A minibinder against the chaperone SecB

The starting design is a 68-residue minibinder that sits against the bacterial protein-export chaperone SecB, using one strand and its first helix.

Target sequence: MAETQEKPKGINLAVGAQYIKDLSFENSHFLTHIQSPPAQPETDVKFDVQSTPLEDGKTEVVLRLVGTVKSQDKPIYILDLSYAGLFILSGATQSMAEDIFMVECPRILFPFVRGIVTNITQDSGFPPLYLAPAIDFASIWHQKKSKKTDAPEKGA

Starting design: SHYPRPRYRLSPGAPARVLEAMFVRFVLINPPGVSEEEARRYARENEADMRRDPQAFYERFLREAGLQ

Computed backbone of the complex, before any changes:
């Protein structure tokens, strides 16, 4: 349950440095005389979240996006972005801390990820990858906790 | 302290606009404080080096800018 709209007394989350850990772009070598935009490009977006405790009480939360843009089952490009933030959380139980790092923190990072992806792809000459304004990170986390074999949730 | 150096990789055939946008986003965030115009100009003037070894190119930029 997300009961922390107003944090219980004693819970504090501070957001520190943010940075790109990994960034890659691979486009198809298949550049043909057909340079028209694909009529209906298919996009596939997968998110993954990892948290790693660091020294001095910080936790690194990494939001990874893998976006694939295809036409007729042939990839046009793949964008792979791992965007990280350092967080300091105090006053939470272990169960609450996990939910905060795996849901609230990626929610904080996501607007920056969306902006980076838009900026890179918007003027690329390929079909742009526009991400939905919000991603259900709680659902992604709940599926990981249940040990499902499915891929991470696709972006809208 | 020792932060892992950020990593990025570019397709050898990526359009120049993609290479430029990726480099600019990368250096504006890692590290903050570099002007967008400076990063963009540097990427445009050094496209061949950037394609050849993007990681070394980024690290060279930091040294030349006095940031690392």
């Amino acid at each position: 349950m997300a009961e922390t709209q107003e944090k219980p007394k004693g819970i504090n989350l501070a957001v520190g440095a943010q940075y790109i850990k990994d960034l890659s772009f691979e486009n198809s070598h298949f550049l043909t005389h057909i340079q028209s935009p694909p009529a209906q490009p298919e996009t596939d977006v997968k998110f993954d979240v990892q948290s790693t405790p660091l020294e001095d009480g910080k936790t690194e939360v990494v939001l990874r996006l893998v976006g694939t843009v295809k036409s007729q089952d042939k990839p046009i490009y793949i964008l792979d972005l791992s965007y990280a933030g350092l967080f300091i959380l105090s006053g939470a139980t272990q169960s609450m801390a996990e939910d905060i790092f795996m849901v609230e923190c990626p929610r904080i990072l996501f607007p920056f990820v969306r902006g980076i992806v838009t900026n890179i792809t918007q003027d690329s000459g390929f079909p742009p990858l526009y991400l939905a304004p919000a991603i259900d990170f709680a659902s992604i986390w709940h599926q990981k906790k249940s040990k499902k074999t499915d891929a991470p949730e696709k972006g809208a | 302290s020792h932060y892992p150096r950020p990593r990025y990789r570019l397709s050898p055939g990526a359009p120049a606009r993609v290479l430029e946008a990726m480099f600019v986003r990368f250096v504006l965030i890692n590290p903050p404080g570099v002007s967008e115009e400076e990063a963009r100009r540097y990427a445009r003037e050094n496209e061949a080096d950037m394609r050849r070894d993007p990681q070394a190119f980024y690290e060279r930029f930091l040294r030349e800018a006095g940031l690392q």

Nothing here is measured experimentally: all structures and binding effects are computational predictions.

The binder's strand pairs with a SecB strand, with R7, R9 and S11 making backbone hydrogen bonds along target K21, L23 and F25. The binder's first helix covers the greasy side chains alongside. Its V18, A21, M22, F26 and I29 lie over a patch that includes target I20, L23, F25, I116 and I120, while its R25 hydrogen bonds to target N119 and its N30 to the backbone of target I20. Every mutation below is in the binder, and each step is made from, and compared with, the best design so far.

The first step, Y8M with M22L, is predicted to bind more weakly than the starting design. Y8 rests against target L23, and M22 reaches across target L23, S24, F25 and I120. The variant cannot be placed reliably. Branched leucine may fit that central site less well than flexible methionine, but the two mutations are not separated, and neither is kept.

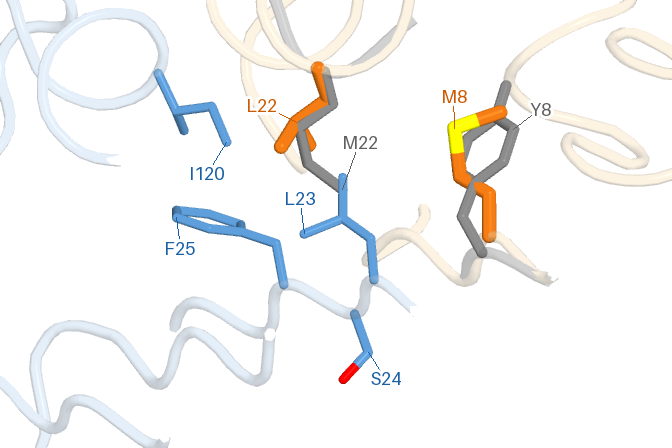
M22L and Y8M near target L23, S24, F25 and I120, with old side chains gray, new ones orange and target residues blue. Each close-up shows one of several predicted models, with close polar atoms joined by dashes; the discussion ignores those that don't recur across predictions.

As a result of Y3F and G13S, predicted affinity holds about level. F3 settles against target Y19, where tyrosine had no consistent contact, and S13 hydrogen bonds to target N27, which glycine only brushed. Extra contacts from loops need not pay off, and the starting design stays.

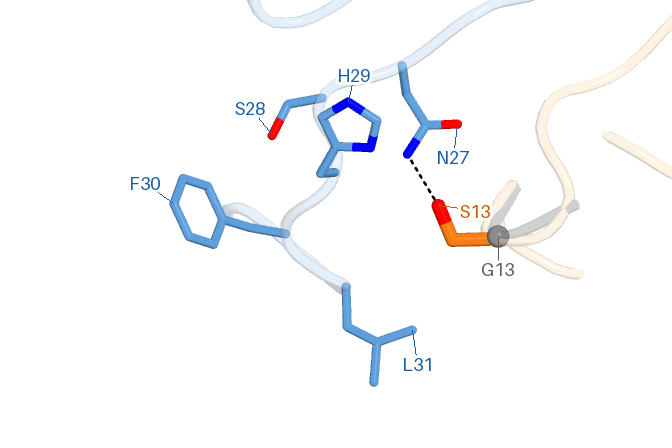
G13S with target N27, S28, H29, F30 and L31.

The modelled effect of R7W, R9G and A21L is strongly negative, and they are dropped. R7 and R9 pair with the SecB strand, R7 also forms a salt bridge with target D22, and A21 sits against target I120. No dependable complex emerges. Glycine is a poor strand former and tryptophan cannot make the salt bridge, though crowding by leucine could also contribute.

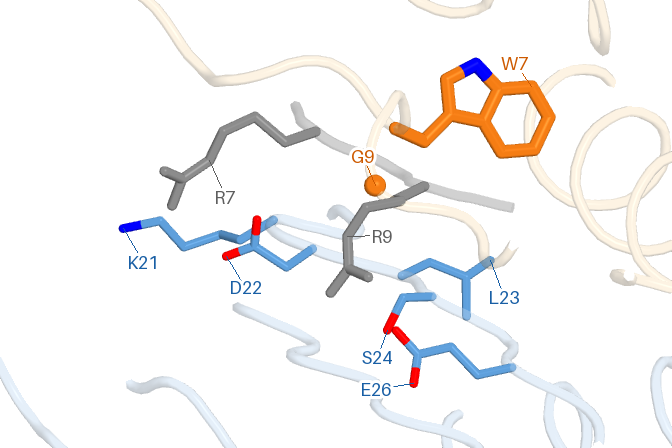
R7W and R9G laid onto the earlier design's pose, with target K21, D22, L23, S24 and E26.

Introducing F26L is expected to raise binding. Phenylalanine touches target I20 and L23, whereas leucine touches only I20, and the salt bridge from binder R7 to target D22 disappears. These losses do not explain the gain; perhaps the smaller side chain lets the helix seat more comfortably. This becomes the best design so far.

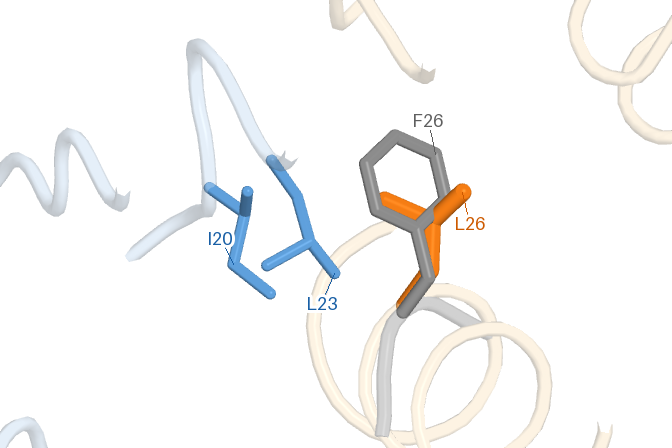
F26L beside target I20 and L23.

For L26V, predicted binding is much lower. Leucine's contact with target I20 gives way to a complex with no clear arrangement. Valine is shorter and branches next to the backbone, which helices tend to disfavor, and this design may be unable to absorb that cost. Leucine stays.

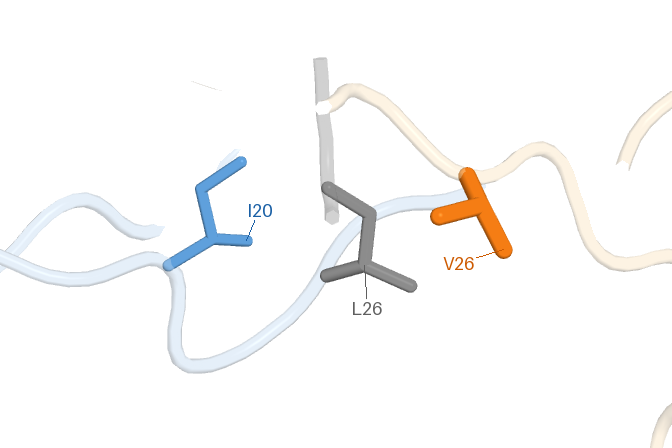
L26V laid onto the earlier design's pose, beside target I20.

With V18N, computed binding goes down sharply. V18 lies against target F25 and S124, and the asparagine variant finds no convincing position. Putting a polar amide against an aromatic ring probably costs hydrogen bonds to water without replacing them. Valine is retained.

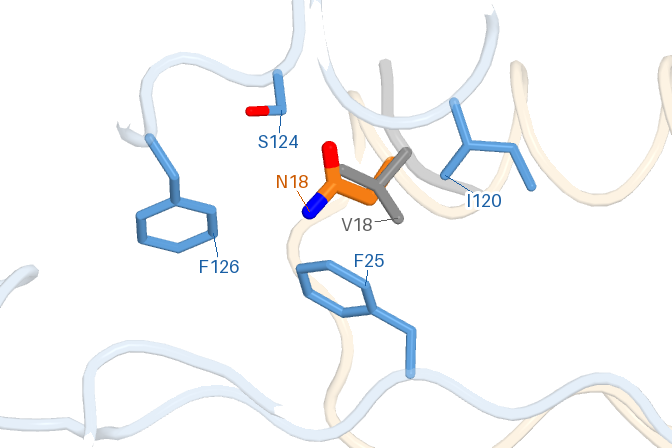
V18N laid onto the earlier design's pose, with target F25, I120, S124 and F126.

Next, R9I, S11L and P15N are predicted to make a far weaker binder than the best design so far. Beyond their strand pairing, R9 here forms a salt bridge with target D22 and a hydrogen bond to target S24, and S11 bonds to the backbone of target N27. P15 leans on target F126. The variant's placement is uncertain. It puts greasy residues in polar surroundings and a polar one beside a ring, any of which could hurt, and it is discarded.

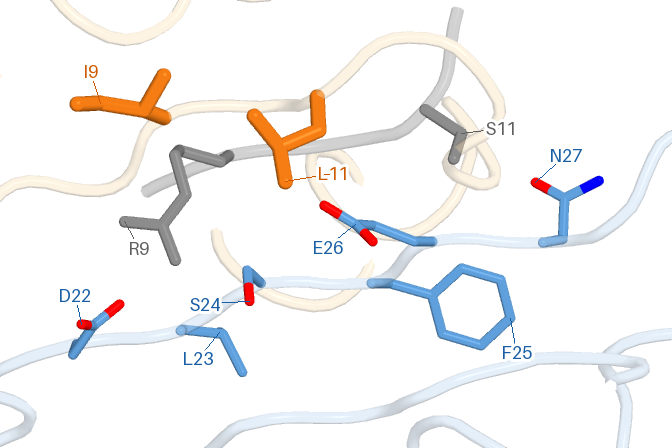
R9I and S11L laid onto the earlier design's pose, with target D22 through N27.

As a result of G13T, L26F and I29V, modelled affinity decreases. T13 gains a hydrogen bond to target N27, F26 meets target I20 as leucine does, and V29 keeps isoleucine's contacts with target Y19, I20, Y83 and I116. The contacts offer no explanation. Undoing F26L is a plausible cause, though it is not isolated here. None is kept.

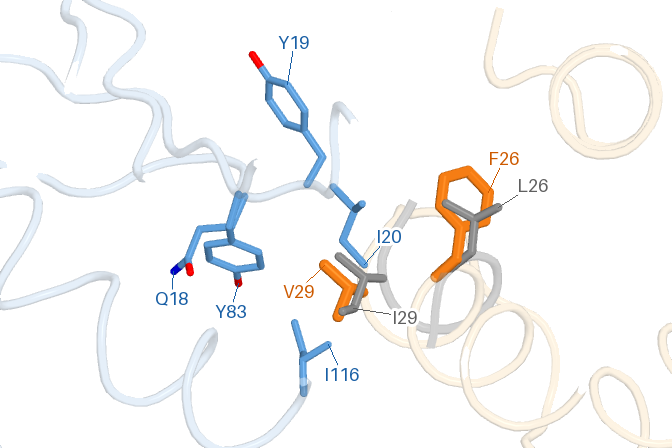
I29V and L26F with target Q18, Y19, I20, Y83 and I116.

The predicted effect of R17Y and A21Y is negative. Y17 adds target S124 to arginine's contact with D123. Y21 keeps alanine's contact with target I120, reaches target N119 and hydrogen bonds to target D123. Meanwhile binder R25 no longer nestles against target N119, so the bulky rings may be displacing a useful neighbor. Both are set aside.

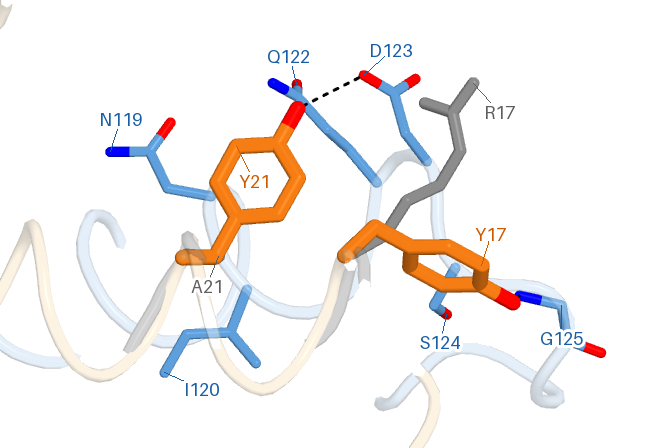
R17Y and A21Y with target N119, I120, Q122, D123, S124 and G125.

Introducing N30R and R40N is expected to lower binding greatly. N30 touches target Y19 and I20 and hydrogen bonds to the I20 backbone, while R40, in the binder's second helix, has no regular partner on SecB. The variant cannot be docked with confidence and is dropped. Suspicion falls on N30R, since long arginine is unlikely to reproduce a short amide's geometry.

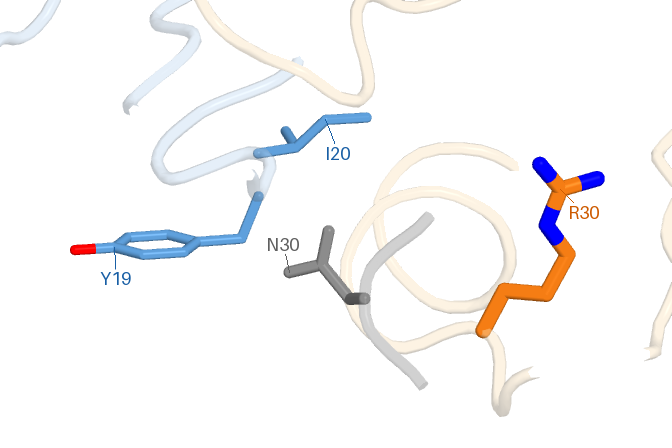
N30R laid onto the earlier design's pose, beside target Y19 and I20.

For I29A, computed binding is roughly steady. Isoleucine spans target Y19, I20, Y83 and I116, while alanine reaches only I20, and binder N30 also loses its packing against target I20. A well-connected side chain can apparently be dispensable, perhaps because alanine's preference for helices compensates. With no gain, I29 remains for now.

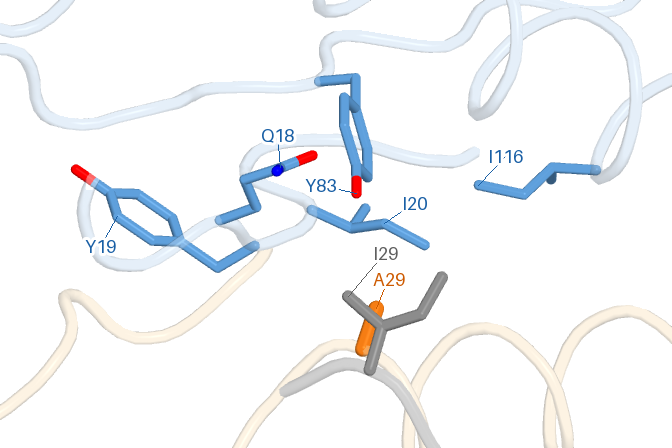
I29A with target Q18, Y19, I20, Y83 and I116.

With R7L and A14P, predicted binding goes down. L7 merely grazes target D22, losing arginine's backbone bonds to target K21 and L23. P14 still touches target F25 but lacks alanine's backbone bond to target N27. Binder R9 and S11 lose their strand pairing too, so the likely cause is the whole strand coming unzipped. Which mutation triggers that is unclear, and neither is kept.

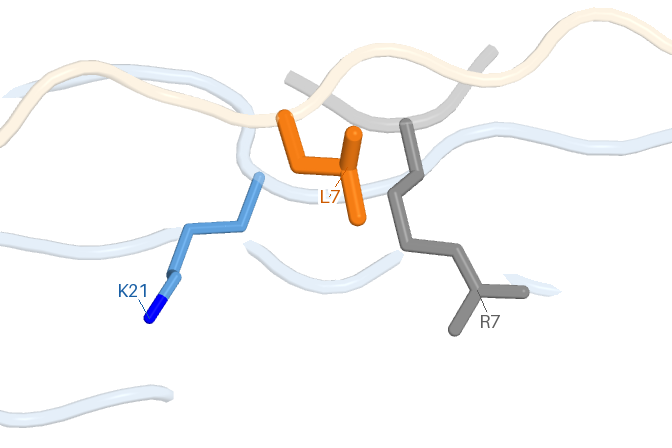
R7L near target K21, with the old binder laid onto the new pose.

Against the best design so far, L26I is predicted to be far weaker. Leucine rests on target I20, but its isomer yields no trustworthy complex. Since size is unchanged, shape is the likely issue: isoleucine, like valine, branches next to the backbone. Leucine again stays.

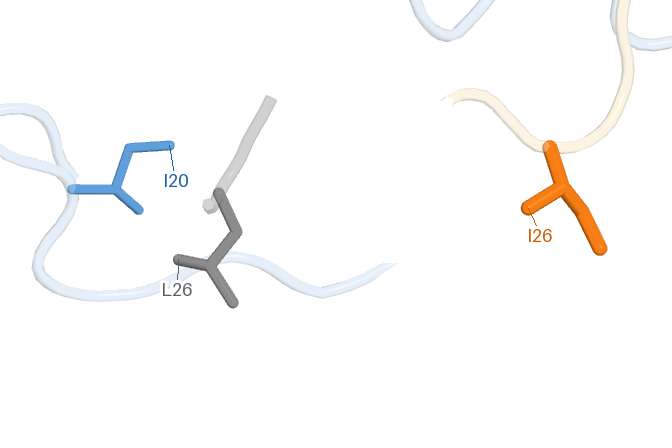
L26I laid onto the earlier design's pose, beside target I20.

As a result of P15L and N30R, modelled affinity falls steeply. They replace the proline against target F126 and the asparagine bonded to the target I20 backbone, leaving the binder without a well-defined position. N30R recurs in a large loss, so little can be concluded about P15L. Both are dropped.

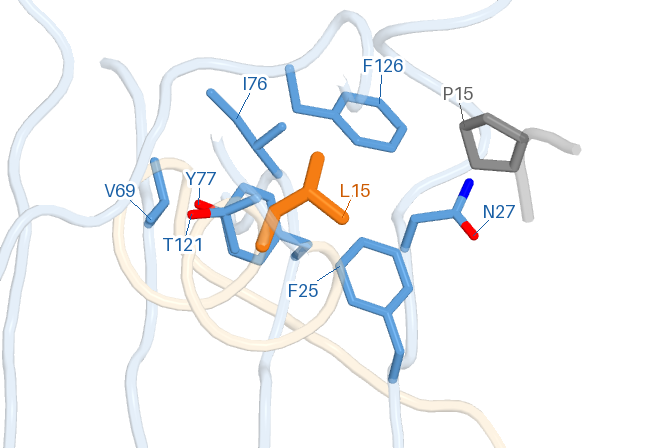
P15L laid onto the earlier design's pose, with target F25, N27, V69, I76, Y77, T121 and F126.

The computed effect of N30I is strongly negative. Isoleucine makes no lasting contact with SecB, giving up asparagine's packing against target Y19 and I20 and its bond to the I20 backbone. Binder R7 regains its salt bridge with target D22, to no avail. This lone mutation suggests that the amide anchors this end of the helix, and N30 stays.

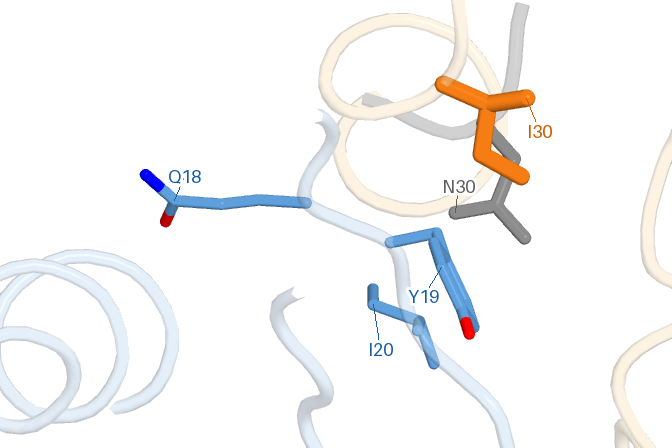
N30I with target Q18, Y19 and I20.

Introducing L10F and F57L is expected to raise binding substantially. L10, on the binder's strand, only skims target F25, whereas F10 sits firmly against it. Position 57, in the third helix, has no consistent target contact with either residue. The new meeting of aromatic rings is the natural explanation, although F57L could help through the binder's own fold. Both enter the new best design so far.

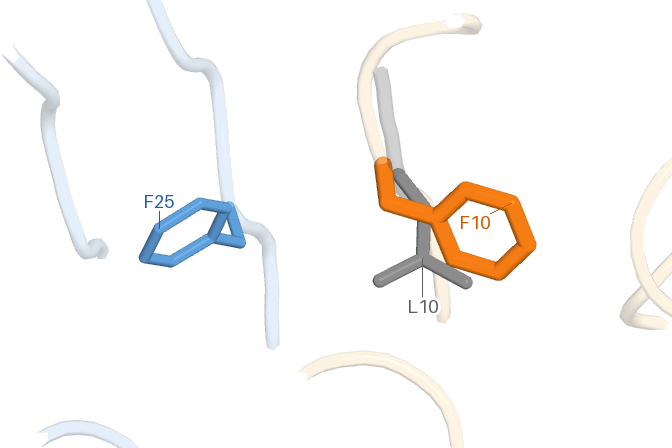
L10F beside target F25.

For V18L, L26V and P31A, predicted binding is about steady. L18 keeps target F25 and S124 and adds I120, V26 only brushes target I20 and L23 where leucine made firm contact, and position 31 remains without a regular partner. Valine's earlier penalty therefore depends on context: the improved parent design or the accompanying mutations may offset it. None is carried forward.

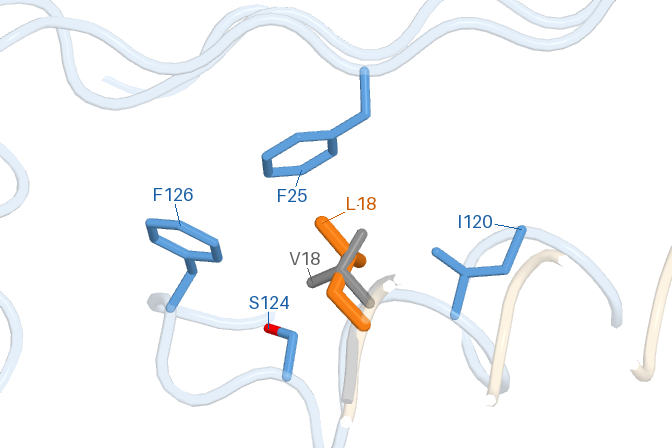
V18L with target F25, I120, S124 and F126.

With P4F, L26Q and N30R, computed binding goes down sharply. Position 4 shifts its contact from target Y19 to K21. Q26 loses target L23 and scarcely reaches I20, and R30 just grazes target Y19, without the bond to the I20 backbone. The helix seems to lose both its greasy and its polar hold around target I20, though the blame cannot be divided. The variant is discarded.

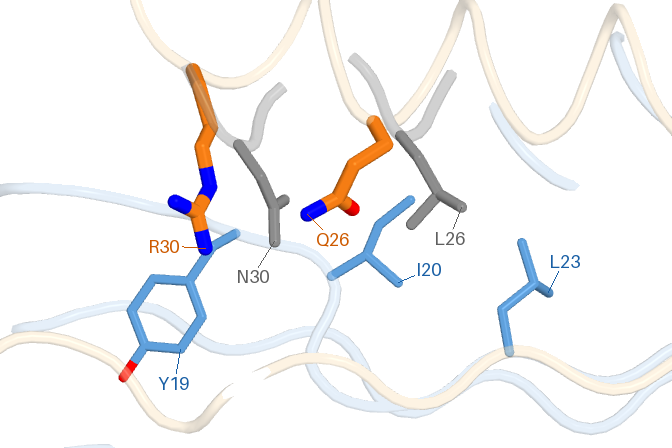
N30R and L26Q with target Y19, I20 and L23.

Together, Y8M, I29A and P31A are predicted to bind more strongly than the best design so far. M8 skims target L23 just as tyrosine does, A29 retains only target I20 from isoleucine's contacts, and A31, like proline, has no regular partner. Elsewhere, binder R9 gains a salt bridge with target E26, while binder A14 loses its backbone bond to target N27. The salt bridge may help, but the contacts do not single out a cause. All three mutations are kept.

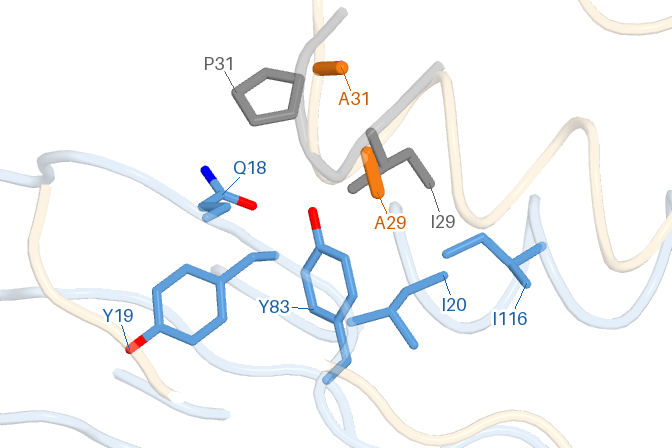
I29A and P31A with target Q18, Y19, I20, Y83 and I116.

That variant is the best overall, carrying Y8M, L10F, F26L, I29A, P31A and F57L. It has a confidently modelled interface and is predicted to bind far better than the start.

Final design: SHYPRPRMRFSPGAPARVLEAMFVRLVLANAPGVSEEEARRYARENEADMRRDPQALYERFLREAGLQ

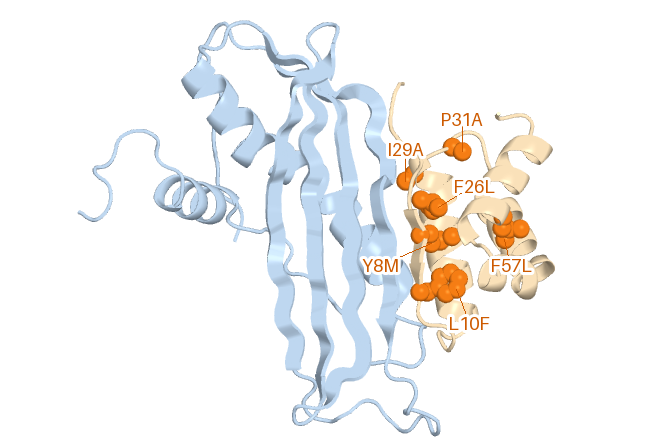
The whole final complex, with SecB pale blue, the binder pale orange and side chains that differ from the start as orange spheres.

Against SecB, the predictions favor an intact strand pairing from binder positions 7, 9 and 11 to target K21, L23 and F25. Arginines at 7 and 9 complement acidic target D22 and E26, and serine at 11 can bond to the backbone of target N27. Variants that put greasy residues or glycine at these positions fare worse, though always with several mutations at once.

The predictions also favor nonpolar cover for target F25, I120 and I20. That means valine or perhaps leucine at binder position 18, methionine at 22, leucine at 26 and probably phenylalanine at 10, whose gain comes together with F57L. The best design keeps P15 against target F126 and R25 bonded to target N119. Asparagine at 30, bonded to the target I20 backbone, fares better than either replacement tried, while alanine suffices at 29.

The changes to avoid are asparagine at 18, isoleucine or arginine at 30, and paired tyrosines at 17 and 21. Isoleucine or valine at 26 is risky, with valine tolerated only alongside other changes. Throughout, the predictions favor a good fit over simply adding contacts.